Minibinder edits against an Actinomycetes histone deacetylase

The target was a histone deacetylase from Actinomycetes: MNDMRRIVNYPTGQQKPQTTPRPQPLVEAAGGRGLVWYAAYGSNMHADRLAYYIAGGRPPGGARTYPGCRNDRLPERAVPVMLPGLLYFALESLVWTGGIGFYDPEQDGEMPARAYLVTTEQFSDIAAQEMNQEPGADLDLAKVLATGRDQLGPGRYETLVCPGAIDNIPVLTFTAPWRLPDADLNAPSAAYLRSFAFGLAEAHGWSLAQAADYLATRPGAARHWTAAAALEALHETAQPHRTHPARTRNHPDETR

The starting minibinder was: ELTREEEKENIKVFKKLYEYVFSGNVTYEEIKKFVDSFDLDPEVYKSMKEILDEYKDFSRFQLIFSLFNALEDYEQSLNKKF

Computed backbone of the complex, before any changes:
């Protein structure tokens, strides 16, 4: 894994939230060697970052080498999704300071995420690496698929949740063992908010203003951030560096 | 691979560089001068050089993202449990 910009290019989602897929109630599905949608709502919305969990490797300047998944084939599909529930910010980041992101599916609202079509084996190995464990063992998904939740341990991202299915394929992600009413809410730092805004732009095509409105109103953030302050923190005073606009599939003359 | 002390120093320097790159429309040469202004231990400088060499012909966004990834790795490393 040499250059994260070269790993994966998925289409950016539409900016029309009503057309973005939403999970439907799950019809009976068994775990095992099937497929799941792994829904990322934070840093793994960046496909190049997720690629380290799947293909393995060491990010430049990074602290460690990721082992990757047993099946290291990158996902052929990634789609923007709107999950039921809320993103909230809680606890304390050791590096970024301030609160970090968690998902509670049982709250009114919606949370934009990016869903990657992976095998259940790949999901198990991604989850192991996120939990600081060695990949290689399959998770038993029966409880999370049957009930929507399965706490695997006490760690901050060791609880599985299933908010439903898209195209009859279950949507899975991981979050905190507590729910929002019991969370130790804490405002995220400006630097941490930027990672969400960049991920939302990649996955959903959101502007900084859309990201600021969304992020500032999340529990934990709302106590300290206004949409205007968040937008200012997401912006800087100089124009971004512009590159030639051939960013979609290899079609010359397109901008953006 | 990295000692705990090297991790802490990398975190400190990478955060300063992240904010410097984010704060303005800086050139690659200005970034190199900024990095060279630190009195860095050789292992910290080596880690920083990996990022800069990977992205010599970069957009500002690509460099910000690379620094973010390195810092997120340190977050995960610091949260490792026994």
């Amino acid at each position: 894994m040499n250059d994260m910009r070269r790993i994966v290019n998925y289409p950016t989602g539409q900016q029309k939230p009503q057309t973005t897929p939403r999970p439907q109630p799950l019809v009976e599905a068994a775990g095992g060697r099937g497929l799941v949608w792994y829904a990322a709502y934070g840093s793994n919305m960046h496909a190049d970052r997720l690629a380290y969990y799947i293909a393995g490797g060491r990010p430049p300047g990074g602290a460690r080498t990721y082992p990757g998944c047993r099946n290291d084939r990158l996902p052929e599909r990634a789609v923007p999704v709107m999950l039921p529930g809320l993103l909230y910010f809680a606890l304390e980041s050791l590096v970024w300071t301030g609160g970090i992101g968690f998902y509670d599916p049982e709250q009114d609202g919606e949370m934009p995420a990016r869903a990657y079509l992976v095998t259940t084996e790949q999901f198990s190995d991604i989850a192991a690496q996120e939990m600081n464990q060695e990949p290689g063992a399959d998770l038993d998904l029966a409880k999370v698929l049957a009930t929507g939740r399965d706490q695997l341990g006490p760690g901050r991202y060791e609880t599985l949740v299933c908010p439903g299915a898209i195209d009859n394929i279950p949507v899975l992600t991981f979050t905190a063992p507590w729910r929002l009413p019991d969370a130790d809410l804490n405002a995220p730092s400006a630097a941490y908010l930027r990672s969400f805004a960049f991920g939302l732009a990649e996955a959903h095509g959101w502007s900084l203003a859309q990201a600021a409105d969304y992020l500032a109103t999340r529990p934990g953030a709302a106590r300290h951030w206004t949409a205007a302050a968040a937008l200012e923190a997401l912006h800087e005073t100089a124009q971004p560096h512009r590159t030639h606009p051939a960013r979609t599939r290899n079609h010359p003359d397109e901008t953006r | 691979e990295l000692t705990r002390e090297e991790e802490k120093e990398n975190i400190k320097v990478f955060k300063k560089l992240y904010e410097y790159v984010f704060s303005g429309n800086v050139t690659y040469e200005e970034i190199k001068k900024f990095v060279d202004s630190f009195d860095l231990d050789p292992e910290v400088y080596k880690s920083m050089k990996e990022i800069l060499d990977e992205y010599k012909d970069f957009s500002r966004f690509q460099l910000i993202f690379s620094l973010f990834n390195a810092l997120e790795d340190y977050e995960q490393s610091l949260n490792k449990k026994f």

All structures here were predicted, and every change in binding was computed from them rather than measured.

The first candidate combined F22W and F65L, and the predicted outcome for target engagement was essentially no change. On binder helix 1, W22 kept the phenylalanine's contacts with target R194, F198 and L234 but lost H235. On helix 4, L65 stayed against target H46 and also reached F198. The starting sequence remained the working design.

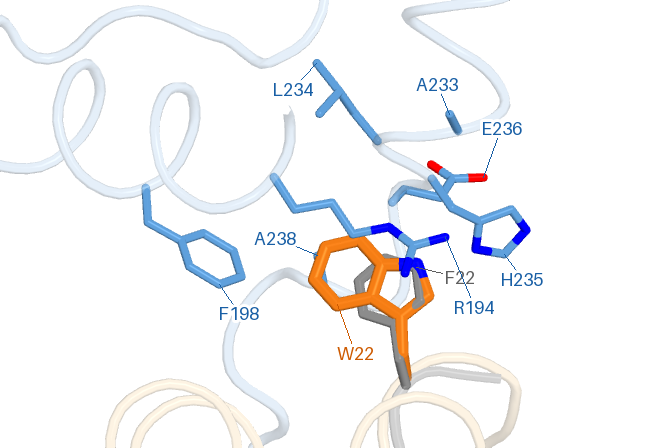
F22W near target R194, F198, L234 and H235, with the old side chain gray, the new one orange and target residues blue. Only one of the repeated predictions is pictured each time, with dashes for its possible hydrogen bonds; only those that persist from model to model count as bonds in the text.

With Q76F, modelled binding was about the same. On helix 4, Q76 had hydrogen bonded to target Y53 and R64, whereas the ring lay against R64 and N132. Packing may have made up for the lost bonds. The edit was not kept.

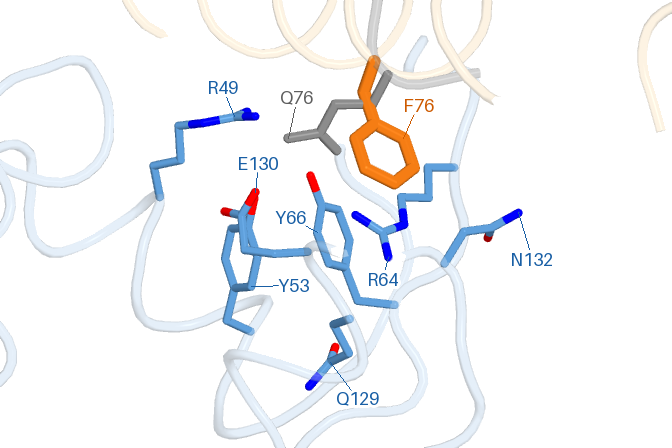
Q76F beside target Y53, R64 and N132.

When I11W and N79I were present, the binder's predicted hold loosened. W11 on helix 1 touched target V95, as isoleucine had. On helix 4, N79 had grazed target L94 and R156, while I79 settled against R156. These contacts did not explain the loss, and both edits were dropped.

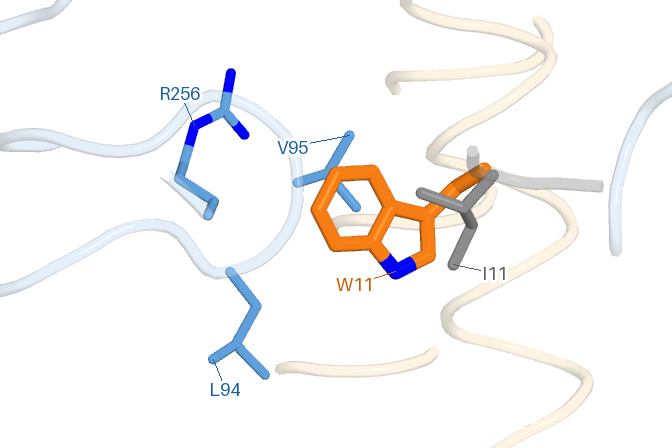
I11W beside target L94 and V95.

The predicted outcome of N69F was an improvement. On helix 4, N69 had hydrogen bonded to target R49. The phenylalanine gave up that bond but spread across S43, H46 and R49, suggesting that this patch rewarded a broad, flat side chain. The pose also shifted, bringing binder K15 and Y18 against target W96 and moving the Y18 hydrogen bond from the A191 backbone to R194. This candidate became the working design.

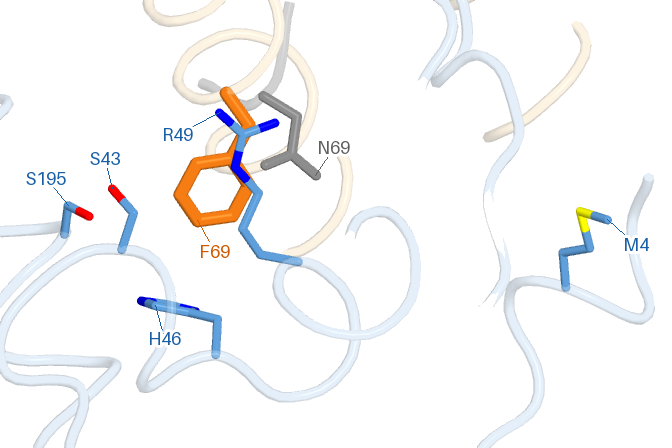
N69F among target S43, H46 and R49.

With G24N, modelled binding suffered. The binder's loop glycine had made no lasting contact, and asparagine only brushed target A238. The pose moved, and binder Y18 lost its bond to target R194. The loop may have needed glycine's backbone freedom, and G24 was retained.

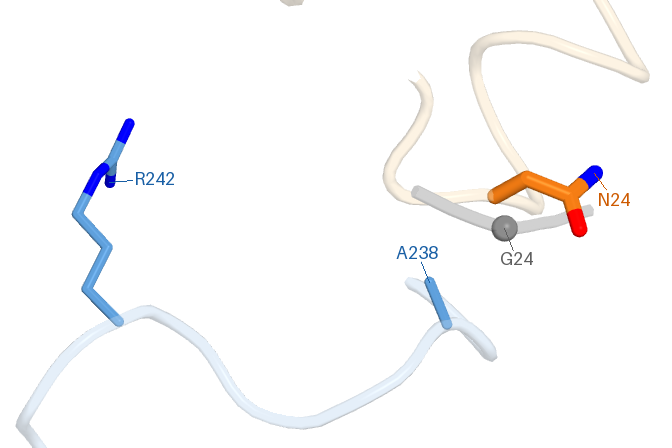
G24N near target A238 and R242.

Given K15L and K80R, the hold on the target was expected to loosen. On helix 1, K15 had hydrogen bonded to the backbone of target V95; leucine could not, and touched only W96. Binder loop residue K80 had skimmed target N132, while R80 pressed against N132 and R64, bringing positive charges together. Either the missing bond or repulsion could have been responsible, and neither edit was kept.

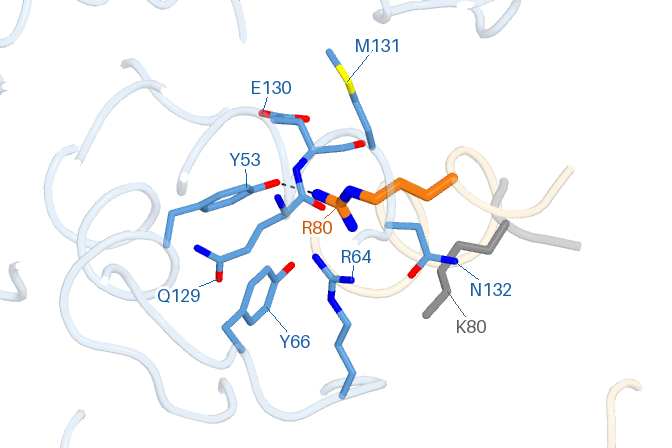
K80R near target R64 and N132, with the old binder laid onto the new pose.

For Q62R with L71I, the computed outcome was better engagement. Both sat on helix 4. Q62 had lacked a stable partner, whereas arginine formed a salt bridge with target D48. I71 lay against target V95 and W96, as leucine had. The new charge pair was a plausible explanation, but the pose shifted and neither edit was tried alone. Both joined the working design.

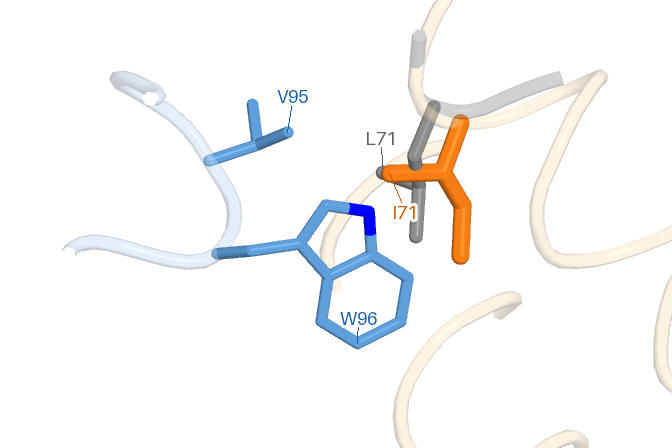
L71I against target V95 and W96.

With Y18L, predicted binding suffered badly. Binder Y18 had rested on target W96 and A191 and hydrogen bonded to R194. Leucine, shorter and without a hydroxyl, kept only W96, and binder F65 also lost touch with target R194 and S195. The tyrosine, which seemed to anchor this region, stayed.

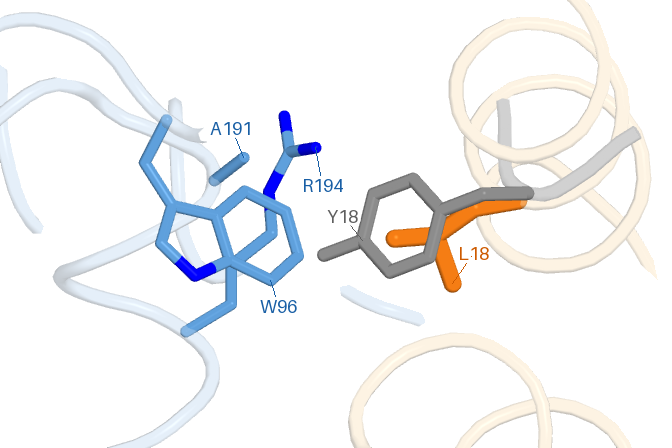
Y18L among target W96, A191 and R194.

Once F22A and F69E were in place, the modelled hold loosened. Binder F22 had covered target R194, H235 and E236, but alanine only grazed E236 and T237. Binder E69 gained a hydrogen bond to target S43 and a salt bridge with R49 while losing H46. The new polar bonds apparently could not offset the loss of both rings, though each edit's share was unknown. Both were discarded.

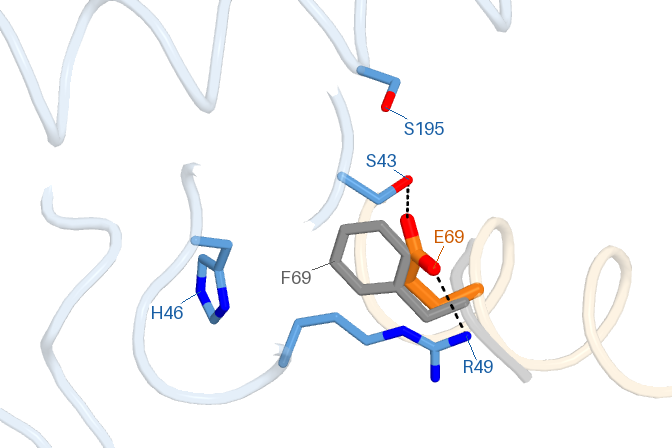
F69E among target S43, H46 and R49.

The predicted outcome of K15L with E72D was a large loss. Binder L15 again lacked the backbone bond to target V95, and this time left W96 too. On helix 4, the shorter D72 gave up glutamate's hydrogen bond to target Y192 and bonded with S43 and R49 instead. Either edit could have contributed, and the working design stood.

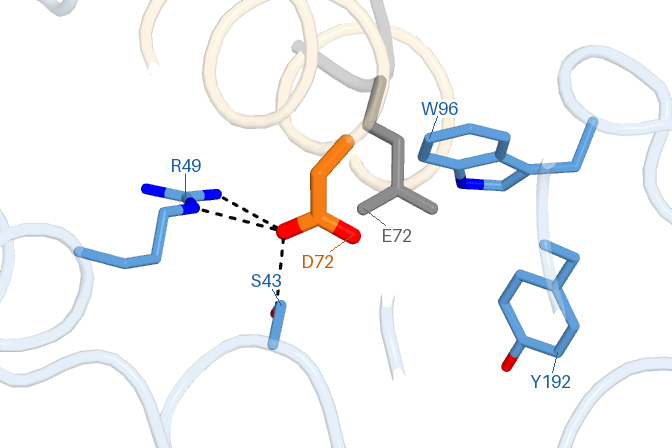
E72D among target S43, R49, W96 and Y192.

With E72W, computed binding suffered heavily. The binder's tryptophan lost the hydrogen bond to target Y192 and made only glancing contact with it and R49. Since aspartate had also lost that bond, the site probably needed both glutamate's reach and its carboxylate. E72 was kept.

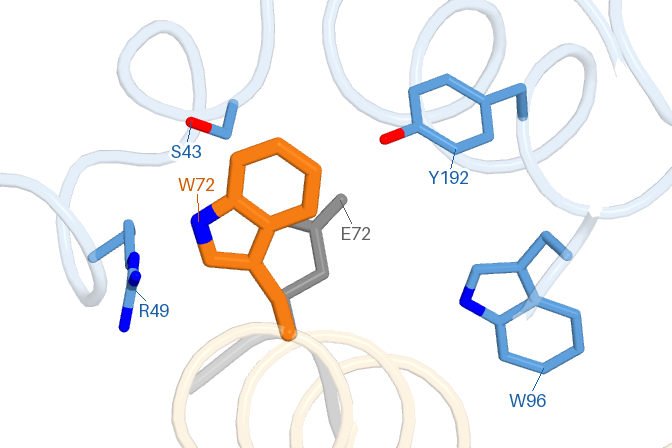
E72W among target S43, R49, W96 and Y192.

When N79L was present, the predicted grip held about steady. Binder N79 had only brushed target L94, and leucine made fuller hydrophobic contact with it. That brought no clear benefit, perhaps because the position lay at the rim of the interface, and the edit was left out.

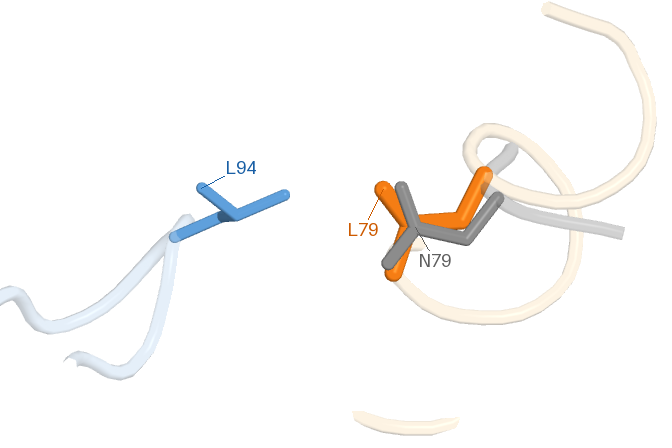
N79L beside target L94.

For F22W, now tried alone, the modelled outcome was no real change. The binder's larger ring kept target R194 and exchanged H235 and E236 for F198 and L234. As in the first candidate, this surface seemed to accept either aromatic side chain. F22 stayed.

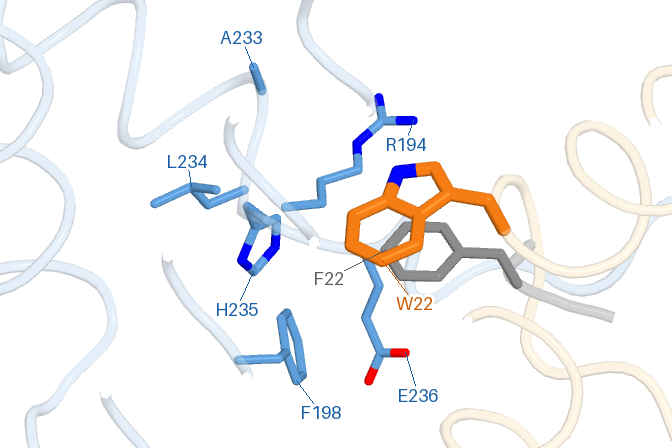
F22W among target R194, F198, L234, H235 and E236.

With Y18F and I71L, predicted binding suffered severely. Binder F18 still lay on target W96 and A191 but had no hydroxyl to bond with R194. Binder L71, the original residue, kept target V95 and W96. The missing hydroxyl was the likelier cause, given Y18L, although the reversion may have contributed. Neither edit was adopted.

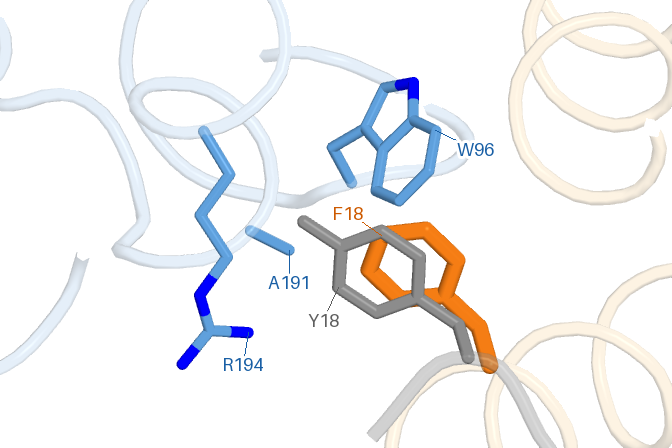
Y18F among target W96, A191 and R194.

Given F82L, the binder's hold was expected to stay much the same. Its terminal phenylalanine had only skimmed target N132, and leucine found no consistent partner, so this end probably contributed little. The edit was not carried forward.

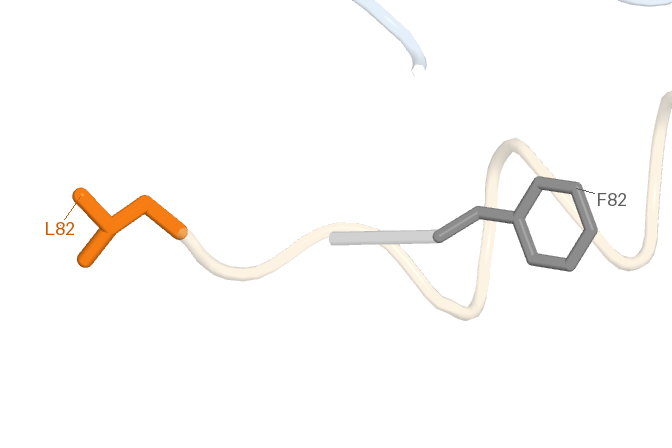
F82L, with the old binder laid onto the new pose and no target residue close enough to draw.

The computed outcome of Y18W with F82R was a large loss. Binder W18 touched target W96, A191 and R194 but did not hydrogen bond to R194. Binder R82, like leucine there, found no lasting partner. Suspicion therefore fell on position 18, where every replacement had lost the same bond. Both edits were dropped.

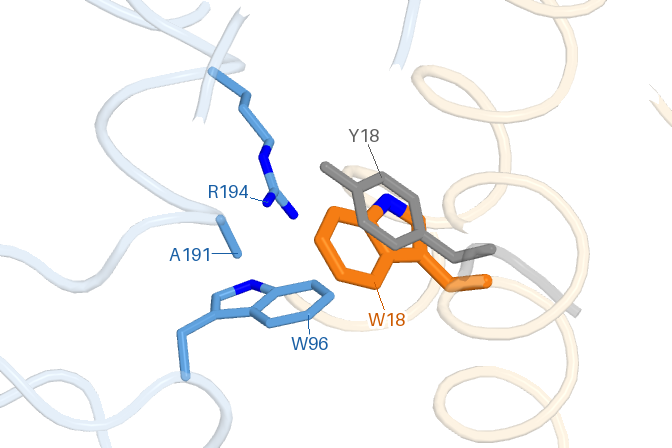
Y18W among target W96, A191 and R194.

The best design overall carried Q62R, N69F and L71I, had a confidently modelled interface, and was predicted to bind far better than the start: ELTREEEKENIKVFKKLYEYVFSGNVTYEEIKKFVDSFDLDPEVYKSMKEILDEYKDFSRFRLIFSLFFAIEDYEQSLNKKF

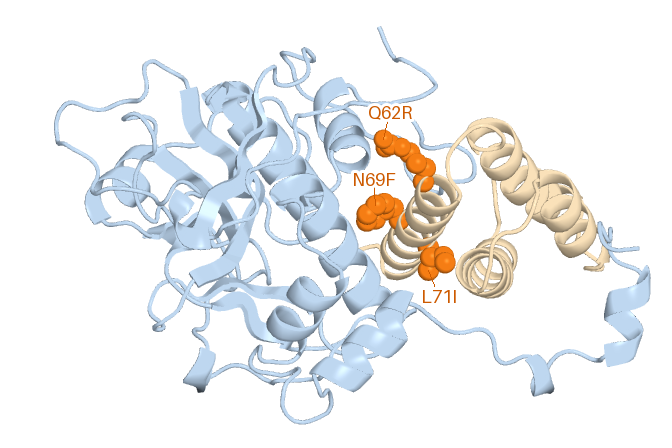
The final complex, with the target pale blue, the binder pale orange and side chains that differ from the start as orange spheres.

The predictions favored a binder that engaged this target mainly through helices 1 and 4. Binder position 18 wanted tyrosine, with its ring on target W96 and A191 and its hydroxyl at R194. Position 72 wanted glutamate reaching target Y192, and position 69 did best with phenylalanine across target S43, H46 and R49. Binder R62 opposite target D48 and I71 against V95 and W96 were favored as a pair. Position 22 accepted phenylalanine or tryptophan. Binder F68, D73, Y74 and E75 also lined the interface but were never varied.

The predictions argued against replacing binder Y18, E72 or G24. With less certainty, because the edits came in pairs, they disfavored removing K15's bond to the target backbone, giving up the rings at 22 and 69, or placing arginine beside target R64. New hydrophobic side chains at binder positions 76, 79 and 82 brought no predicted gain.